# A minibinder against a Streptomycetaceae DUF6879 domain-containing protein

The surface that the binder covered on this DUF6879 domain-containing protein from Streptomycetaceae took in one side of a helix, the neighbouring strands and the N-terminal loop. Aromatic and small aliphatic side chains lay there among charged and polar ones. Nothing was assayed: all structures and effects on binding were predicted by a model.

Target sequence: MARGVAVRRARVVSEPVSEYIRWEHYVTQANVTAGEEVRWLPRRRATSIPLPGNDFWLFDGALLRVHHFSGDGAVVEDEITADPEAVKLCSAAFEAVWDRAIPHHLYKI

Starting binder sequence: MNVEDARKELKELFPEGSEDFIFNLLSIFFTQQKVDEKFLEASEFIIEAYGFDVEKSQEKFIEFFKKNQ

A model of the two together, with the target as the first chain:
Amino acid sequence: MARGVAVRRARVVSEPVSEYIRWEHYVTQANVTAGEEVRWLPRRRATSIPLPGNDFWLFDGALLRVHHFSGDGAVVEDEITADPEAVKLCSAAFEAVWDRAIPHHLYKI
Amino acid sequence: MNVEDARKELKELFPEGSEDFIFNLLSIFFTQQKVDEKFLEASEFIIEAYGFDVEKSQEKFIEFFKKNQ
Repeated sequence: MARGVAVRRARVVSEPVSEYIRWEHYVTQANVTAGEEVRWLPRRRATSIPLPGNDFWLFDGALLRVHHFSGDGAVVEDEITADPEAVKLCSAAFEAVWDRAIPHHLYKI
Repeated sequence: MNVEDARKELKELFPEGSEDFIFNLLSIFFTQQKVDEKFLEASEFIIEAYGFDVEKSQEKFIEFFKKNQ
């Protein structure tokens, strides 16, 4: 019930995860406990999804940050925007990842 | 306050903060409604994990939160 902003985060990761990703998973529990929805998708399960990047933050369904490329999608690097074209392009990828991704509390590493 | 304005302000408060750090604080800002035990535990954890001084940095984040309520 934040300020009317739903916060969802989807992360596509290569397995076995790096020490950095393992650390981020550990740290991310704080945000999950505070109310953020976080899901994780092993990259081997994302091969059929055109990905503009590997990290997605979606605020209120309208604002998106994309952190990294997968090599088969459009580029939206570190862009935090309500630009309808960028949001439309990346939202389909976000939802496809989200639907396949594993909730944080169930993604064991 | 929209996410872009909040991010910009937080980046000014923590100019050495990575985008991941800034977005983790943004997540707390938008998911929490008040400065309570849960807010303090979450913000403290993130601040310490990213190598910032907890006492000073949490105070700044609390001020940011209250200012932008």

The 69-residue binder met the target mainly through its second helix, supported by the first and third. A script chose the substitutions, and each mutant was built on and compared with the baseline, the best design up to that point. All substitutions were in the binder.

## 1. Asn68→His

Think of Asn68→His as a neutral substitution for predicted binding. In helix 4, both asparagine and histidine formed a backbone hydrogen bond with target Arg3. Such a bond can survive a change of side chain, which may explain the tolerance. The starting design remained the baseline.

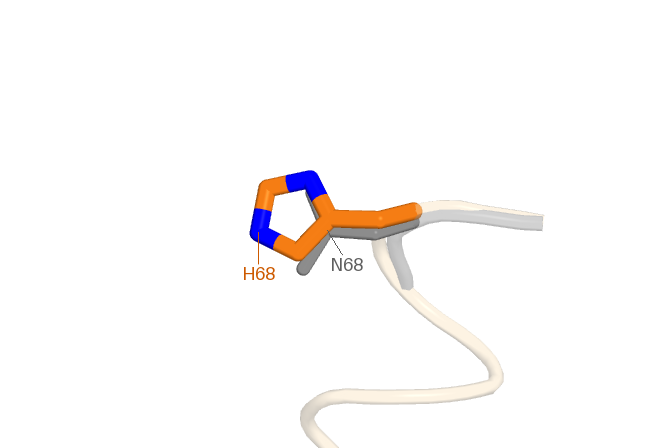
Asn68→His, with the old side chain gray and the new one orange; target residues, blue in the close-ups, are too distant to appear here. Dashes in these pictures mark polar contacts in a single prediction; the text counts only contacts that most of the models share.

## 2. Val3→Ile

It seemed that Val3→Ile, when placed in the baseline, was inconsequential for predicted binding. Isoleucine in helix 1 rested against target Phe59 and Leu63 just as valine had, so its extra carbon found no new partner. Elsewhere, binder Phe29 lost its hold on target Arg3. Valine stayed.

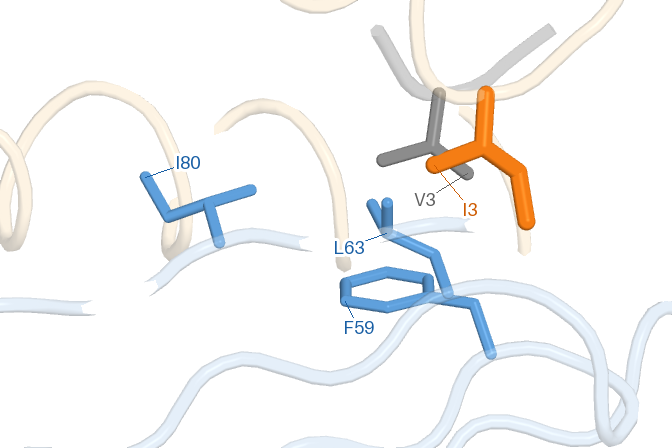
Val3→Ile beside target Phe59, Leu63 and Ile80.

## 3. Thr31→Val

Per the model, Thr31→Val probably boosted affinity for the target. Threonine, at the end of helix 2, had touched target Val7 and Gly35 and hydrogen-bonded to the backbone of Ala34. Valine, similar in shape but with a methyl in place of the hydroxyl, made nonpolar contact with all of them. Burying a hydroxyl in this largely hydrophobic spot may have cost more than its hydrogen bond repaid. Although binder Phe29 stopped leaning on target Arg3, this mutant became the baseline.

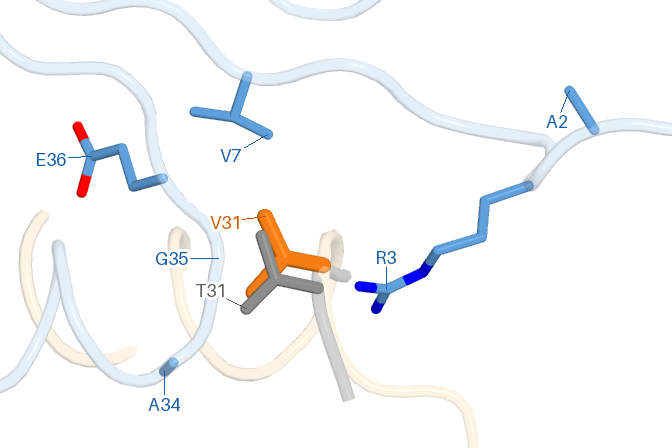
Thr31→Val among target Val7, Ala34, Gly35 and Glu36.

## 4. Asn24→Asp + Ile28→Ser

Predicted affinity for the target after Asn24→Asp + Ile28→Ser: greatly reduced. In helix 2, Asn24 had hydrogen-bonded with target Arg9 and Asn31, while Ile28 had only grazed target Asn31 and Ala34. The mutant could not be placed reliably, so its contacts were unknown. A new negative charge near target Glu24, or a helix weakened by serine, could have been responsible. Neither substitution was kept.

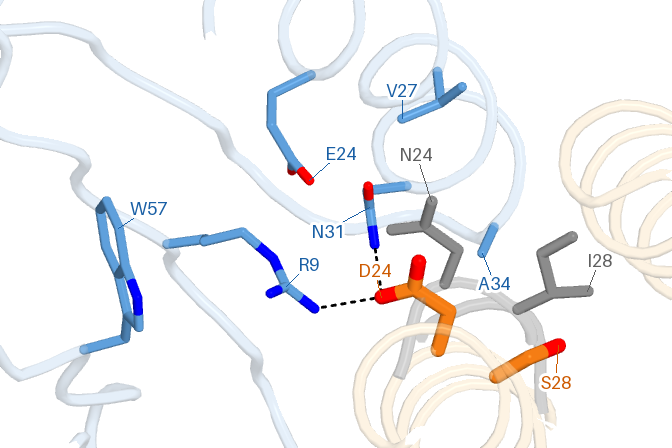
Asn24→Asp + Ile28→Ser with target Arg9, Glu24, Asn31 and Ala34.

## 5. Glu4→Ala + Phe30→Val

Think of Glu4→Ala + Phe30→Val as neutral for modelled binding. Position 4 in helix 1 hardly reached target Leu63 with either residue. In helix 2, Phe30 had lain against target Val5 and Phe59, whereas valine touched target Val7 and made a main-chain hydrogen bond with Gly4. Binder Phe23 also picked up target Leu63. These gains may have offset the missing ring, and the baseline stood.

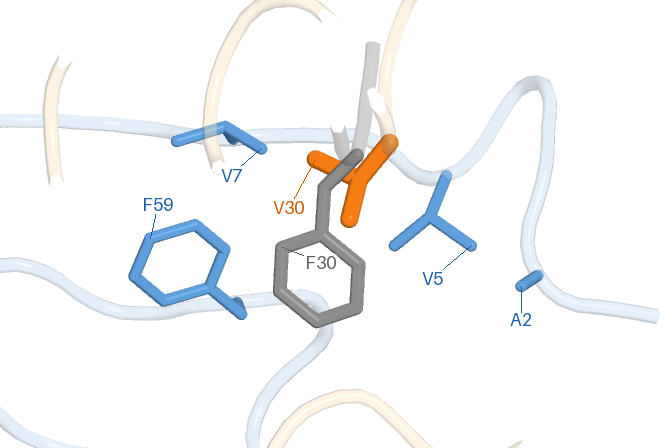
Phe30→Val near target Ala2, Val5, Val7 and Phe59.

## 6. Ser27→Ala + Phe45→Ile

It seemed that Ser27→Ala + Phe45→Ile was unfavorable to predicted binding. The Ser27 hydroxyl in helix 2 had hydrogen-bonded to target Asn31 and Glu36, which alanine's methyl could not do. In helix 3, Phe45 had spanned target Tyr26, Val27 and Ala30, but isoleucine reached only Ala30. Binder Tyr50 also lost its hydrogen bond to target Glu24. Either substitution could have caused the decline, and both were dropped.

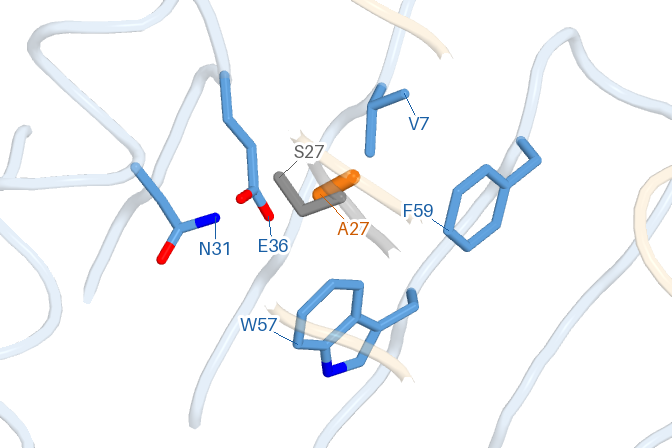
Ser27→Ala facing target Asn31, Glu36, Trp57 and Phe59.

## 7. Glu4→Asp + Ala42→Leu

Per the model, Glu4→Asp + Ala42→Leu probably lowered affinity sharply. Glu4 had skimmed target Leu63, and Ala42 in helix 3 had lightly met target Ala30 and Ala34. No dependable binding arrangement emerged for the mutant. Leucine may have crowded the target helix, or aspartate, a poor helix former, may have unsettled binder helix 1. The pair was discarded.

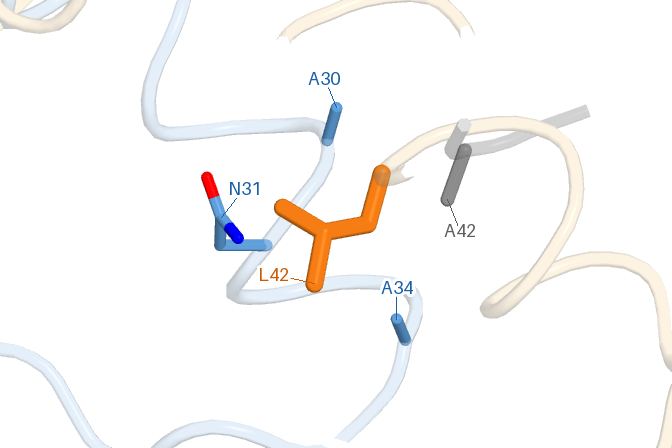
Ala42→Leu laid onto the baseline's pose, beside target Ala30, Asn31 and Ala34.

## 8. Arg7→Tyr

Computed affinity after Arg7→Tyr: essentially unchanged. In the baseline, this helix 1 arginine had no consistent partner. Tyrosine reached target Ile80, while binder Phe30 gained a main-chain hydrogen bond with target Val5 and binder Gln33 met target Gly4. The added contacts brought no clear benefit, and arginine stayed.

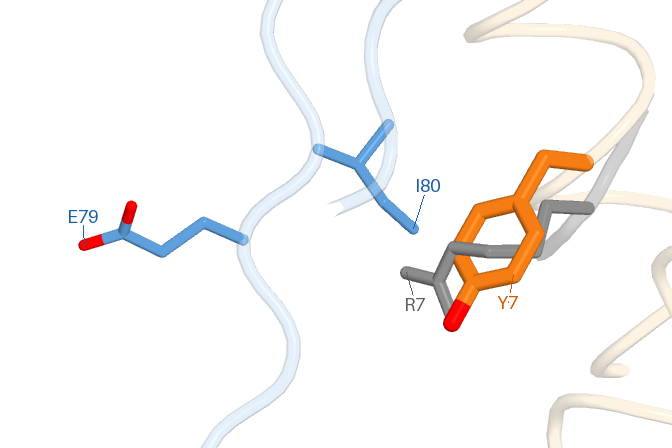
Arg7→Tyr next to target Glu79 and Ile80.

## 9. Val31→Arg

Think of Val31→Arg as a downgrade to predicted binding. Arginine still touched target Val7 and Gly35 and added hydrogen bonds to the backbone of Val5 and Gly35, but it gave up valine's contact with Ala34. Binder Tyr50 also lost its bond to target Glu24. As with threonine, hydrogen bonding here appeared to be worth less than a compact hydrophobic fit. Valine was retained.

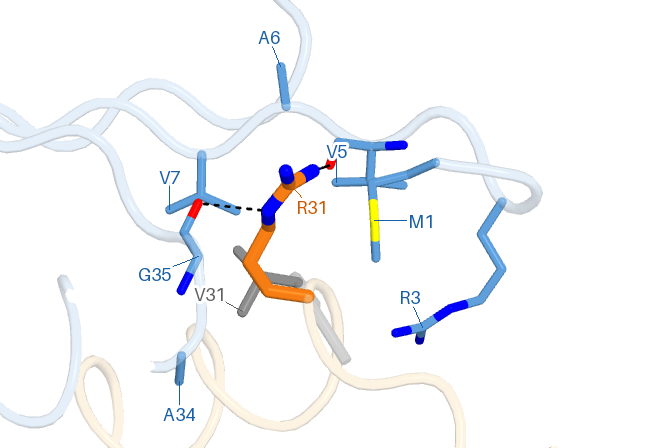
Val31→Arg with target Val5, Val7, Ala34 and Gly35.

## 10. Val3→Tyr + Asp20→Glu

In the baseline, Val3→Tyr + Asp20→Glu seemed inconsequential for modelled binding. Tyrosine kept valine's partners, reached target Ile80 and hydrogen-bonded to target Arg65. In helix 2, glutamate preserved Asp20's salt bridge with target Arg11 and remained near the like-charged target Glu24. It traded links to target Arg65 and Tyr20 for a hydrogen bond to His67. Gains and losses may have cancelled, and neither substitution was adopted.

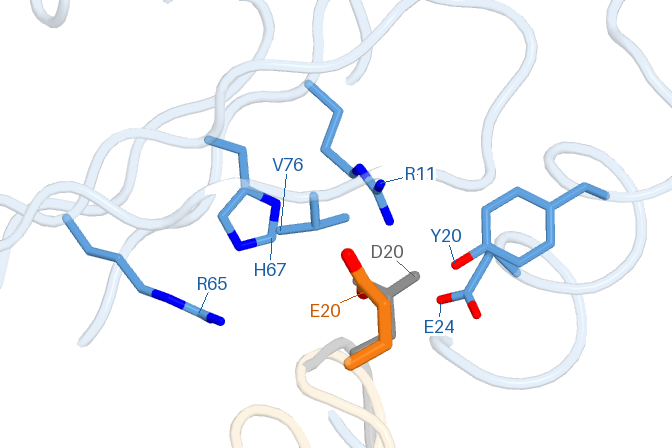
Asp20→Glu among target Arg11, Tyr20, Glu24, Arg65 and His67.

## 11. Asn24→Pro + Gln32→Pro

Per the model, Asn24→Pro + Gln32→Pro probably caused a large loss of affinity. Asn24 had bonded with target Arg9 and Asn31, and Gln32, in the loop after helix 2, with the backbone of target Ala34. The mutant's position on the target was too uncertain to interpret. Proline cannot donate hydrogen bonds and tends to break helices, so distortion of helix 2 was plausible, though the loop change could also have mattered. The baseline stood.

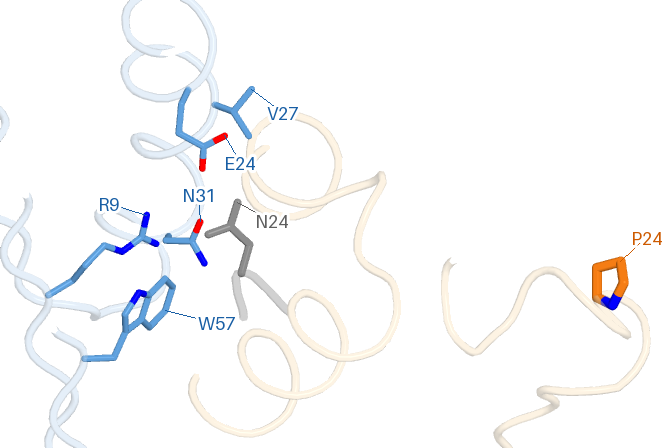
Asn24→Pro laid onto the baseline's pose, near target Arg9, Glu24, Asn31 and Trp57.

## 12. Gln32→Trp + Ala42→Ile

Expected affinity after Gln32→Trp + Ala42→Ile: reduced. Tryptophan lay against target Ala34 without glutamine's hydrogen bond, and isoleucine pressed on target Ala30 and Ala34. Meanwhile, binder Val31 lost touch with that same Ala34. The bulkier side chains may have displaced better interactions around this small residue, and neither was kept.

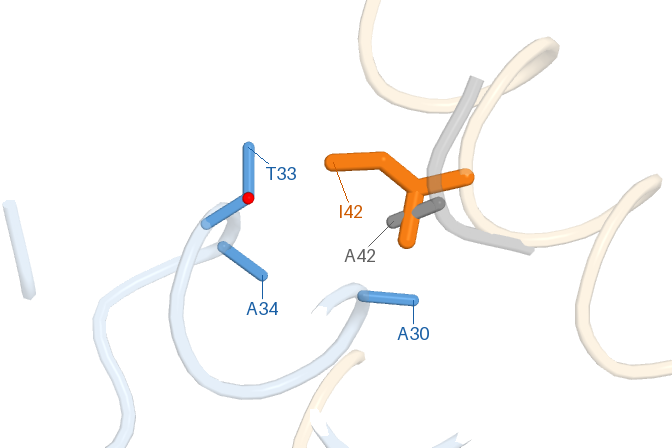
Ala42→Ile against target Ala30, Thr33 and Ala34.

## 13. Val31→Gly

Think of Val31→Gly as a severe downgrade to predicted binding. Valine had fitted among target Val7, Ala34 and Gly35, whereas glycine scarcely brushed Ala34. Removing the side chain probably left the site empty and may have loosened the end of helix 2. Made alone, this substitution showed how much rested on position 31. Valine stayed.

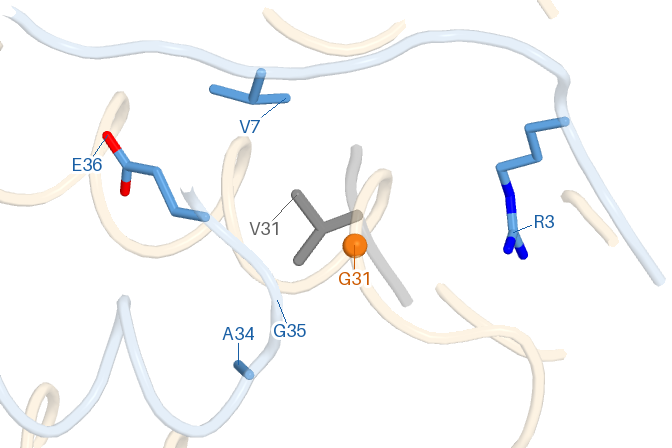
Val31→Gly with target Val7, Ala34, Gly35 and Glu36.

## 14. Glu4→Leu + Phe45→Tyr

It seemed that Glu4→Leu + Phe45→Tyr made little difference to computed binding. Leucine reached target Ile80, where glutamate had only grazed Leu63. Tyrosine covered target Tyr26, Val27 and Ala30 as phenylalanine had, suggesting that either ring suited this face of the target helix. The baseline did not change.

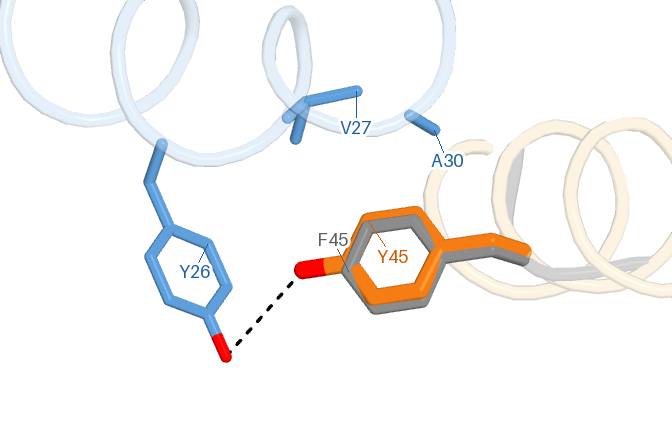
Phe45→Tyr over target Tyr26, Val27 and Ala30.

## 15. Val3→Ala

Per the model, Val3→Ala probably did not alter affinity. Even alanine maintained contact with target Phe59 and Leu63. Together with the isoleucine and tyrosine mutants, this suggested that size mattered little at binder position 3. Valine was left in place.

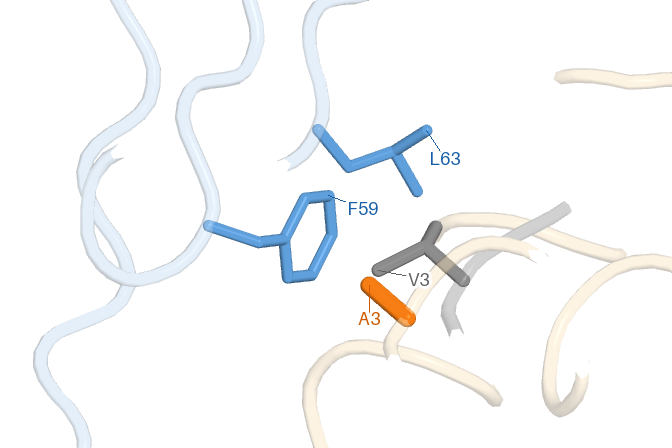
Val3→Ala beside target Phe59 and Leu63.

## 16. Glu4→Leu + Phe23→Met

Predicted affinity after Glu4→Leu + Phe23→Met: improved. In helix 2, Phe23 had rested on target Trp57, Phe59 and Arg65. Methionine kept the aromatic partners and met Leu64 in place of Arg65, while binder Leu4 only brushed target Leu64 and Ile80. Binder Glu19 and Gln33 gained contact with target Val66 and Gly4 respectively, and binder Phe30 formed a main-chain bond with target Val5.

Flexible methionine may have fitted the strands better than a rigid ring. Leu4 had also appeared in the neutral mutant 14, but neither substitution was tested alone, so the credit belonged to the pair. Both entered the baseline.

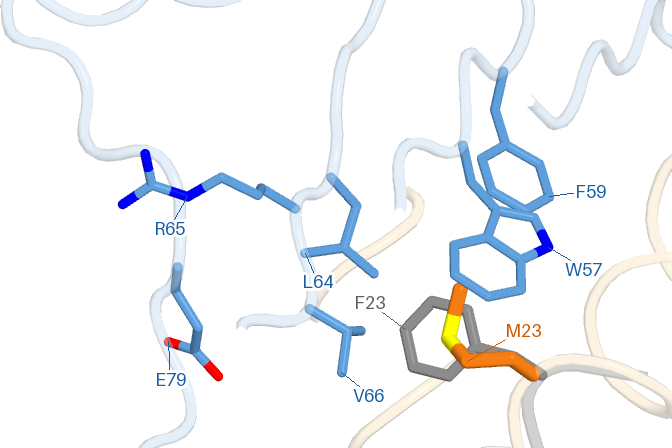
Phe23→Met with target Trp57, Phe59, Leu64, Arg65 and Val66.

## 17. Ala49→Leu

Think of Ala49→Leu as a downgrade to modelled binding. Alanine in helix 3 had touched target Val27, and leucine extended that contact to Tyr26. However, binder Asn24 lost a hydrogen bond to target Glu24, and binder Leu26 came away from target Phe59. The added bulk may have shifted helix 2 on the target. Alanine was retained.

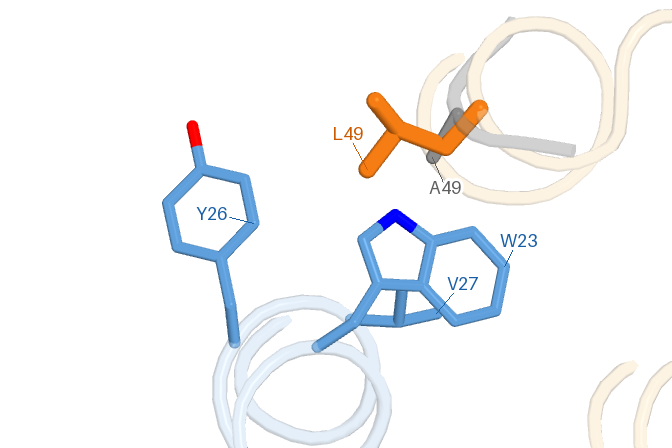
Ala49→Leu near target Trp23, Tyr26 and Val27.

## 18. Gln33→Leu

It seemed that Gln33→Leu, when placed in the baseline, was inconsequential for predicted binding. This loop position kept its contact with target Gly4 and added Arg3, while binder Val31 lost touch with target Gly35. The exchange appeared roughly even, and glutamine stayed.

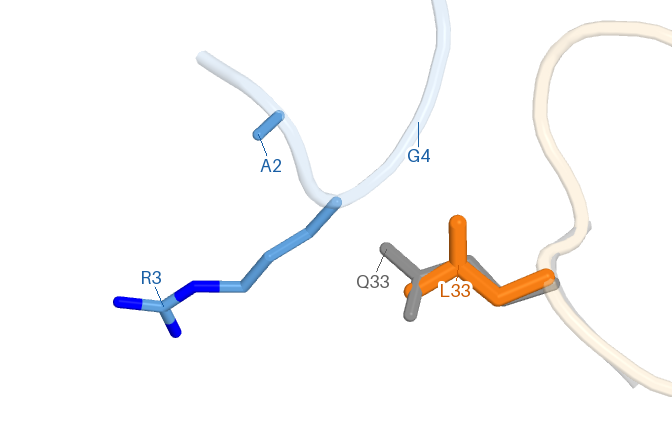
Gln33→Leu alongside target Ala2, Arg3 and Gly4.

## 19. Asp20→Asn + Gln69→Trp

Per the model, Asp20→Asn + Gln69→Trp probably lowered affinity. Asparagine removed the like-charge pairing with target Glu24 and hydrogen-bonded to target Tyr20, Glu24 and Arg65, but forfeited the salt bridge with Arg11. Binder Glu19 and Met23 lost target Val66 and Leu64 respectively, although helix 1 gained contacts. Position 69, the binder's last, hardly reached the target with either residue. The lost charge was a plausible cause, but it was not isolated. Both substitutions were dropped.

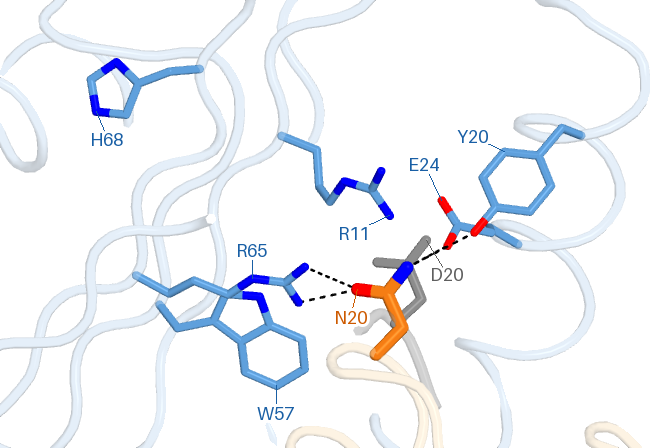
Asp20→Asn among target Arg11, Tyr20, Glu24 and Arg65.

## The best design

Mutant 16 was the best overall. It carried Glu4→Leu + Phe23→Met + Thr31→Val, had a confidently modelled interface, and was predicted to bind far better than the starting design.

Final binder sequence: MNVLDARKELKELFPEGSEDFIMNLLSIFFVQQKVDEKFLEASEFIIEAYGFDVEKSQEKFIEFFKKNQ

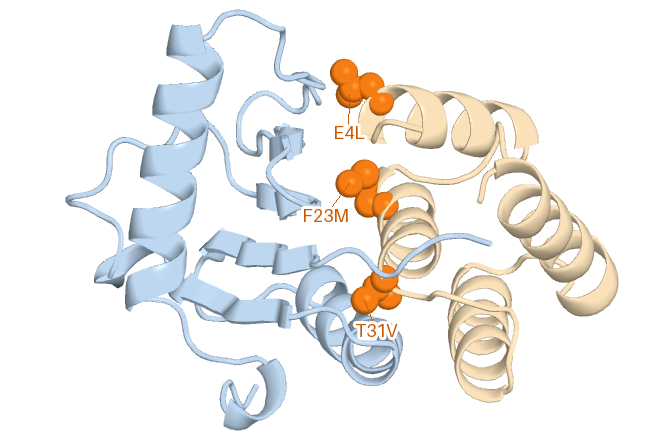
The final complex, with the target pale blue, the binder pale orange and the substituted Leu4, Met23 and Val31 side chains as orange spheres.

## What this target wants from a binder

The predictions favored an interface carried by binder helix 2. The clearest preference was for a compact hydrophobic side chain at position 31, against target Val7, Ala34 and Gly35, where valine outperformed threonine, arginine and especially glycine. Methionine at 23, over target Trp57, Phe59 and Leu64, was favored together with leucine at 4.

Paired substitutions gave less direct support for keeping that helix's polar residues: a negative charge at 20 for target Arg11, asparagine at 24 for target Arg9 and Asn31, and serine at 27 for target Glu36. On helix 3, the predictions favored alanine at 49 and, again from pairs, alanine at 42 and an aromatic ring at 45 across target Tyr26, Val27 and Ala30. Binder positions 3, 7, 30, 33 and 68 tolerated the substitutions tried.

The changes to avoid, by these predictions, were a polar or absent side chain at 31, prolines in and just after helix 2, and extra bulk at 32, 42 or 49 against the target helix. Several larger side chains gained local contacts while others were lost elsewhere, so a new contact alone was a poor guide to predicted affinity.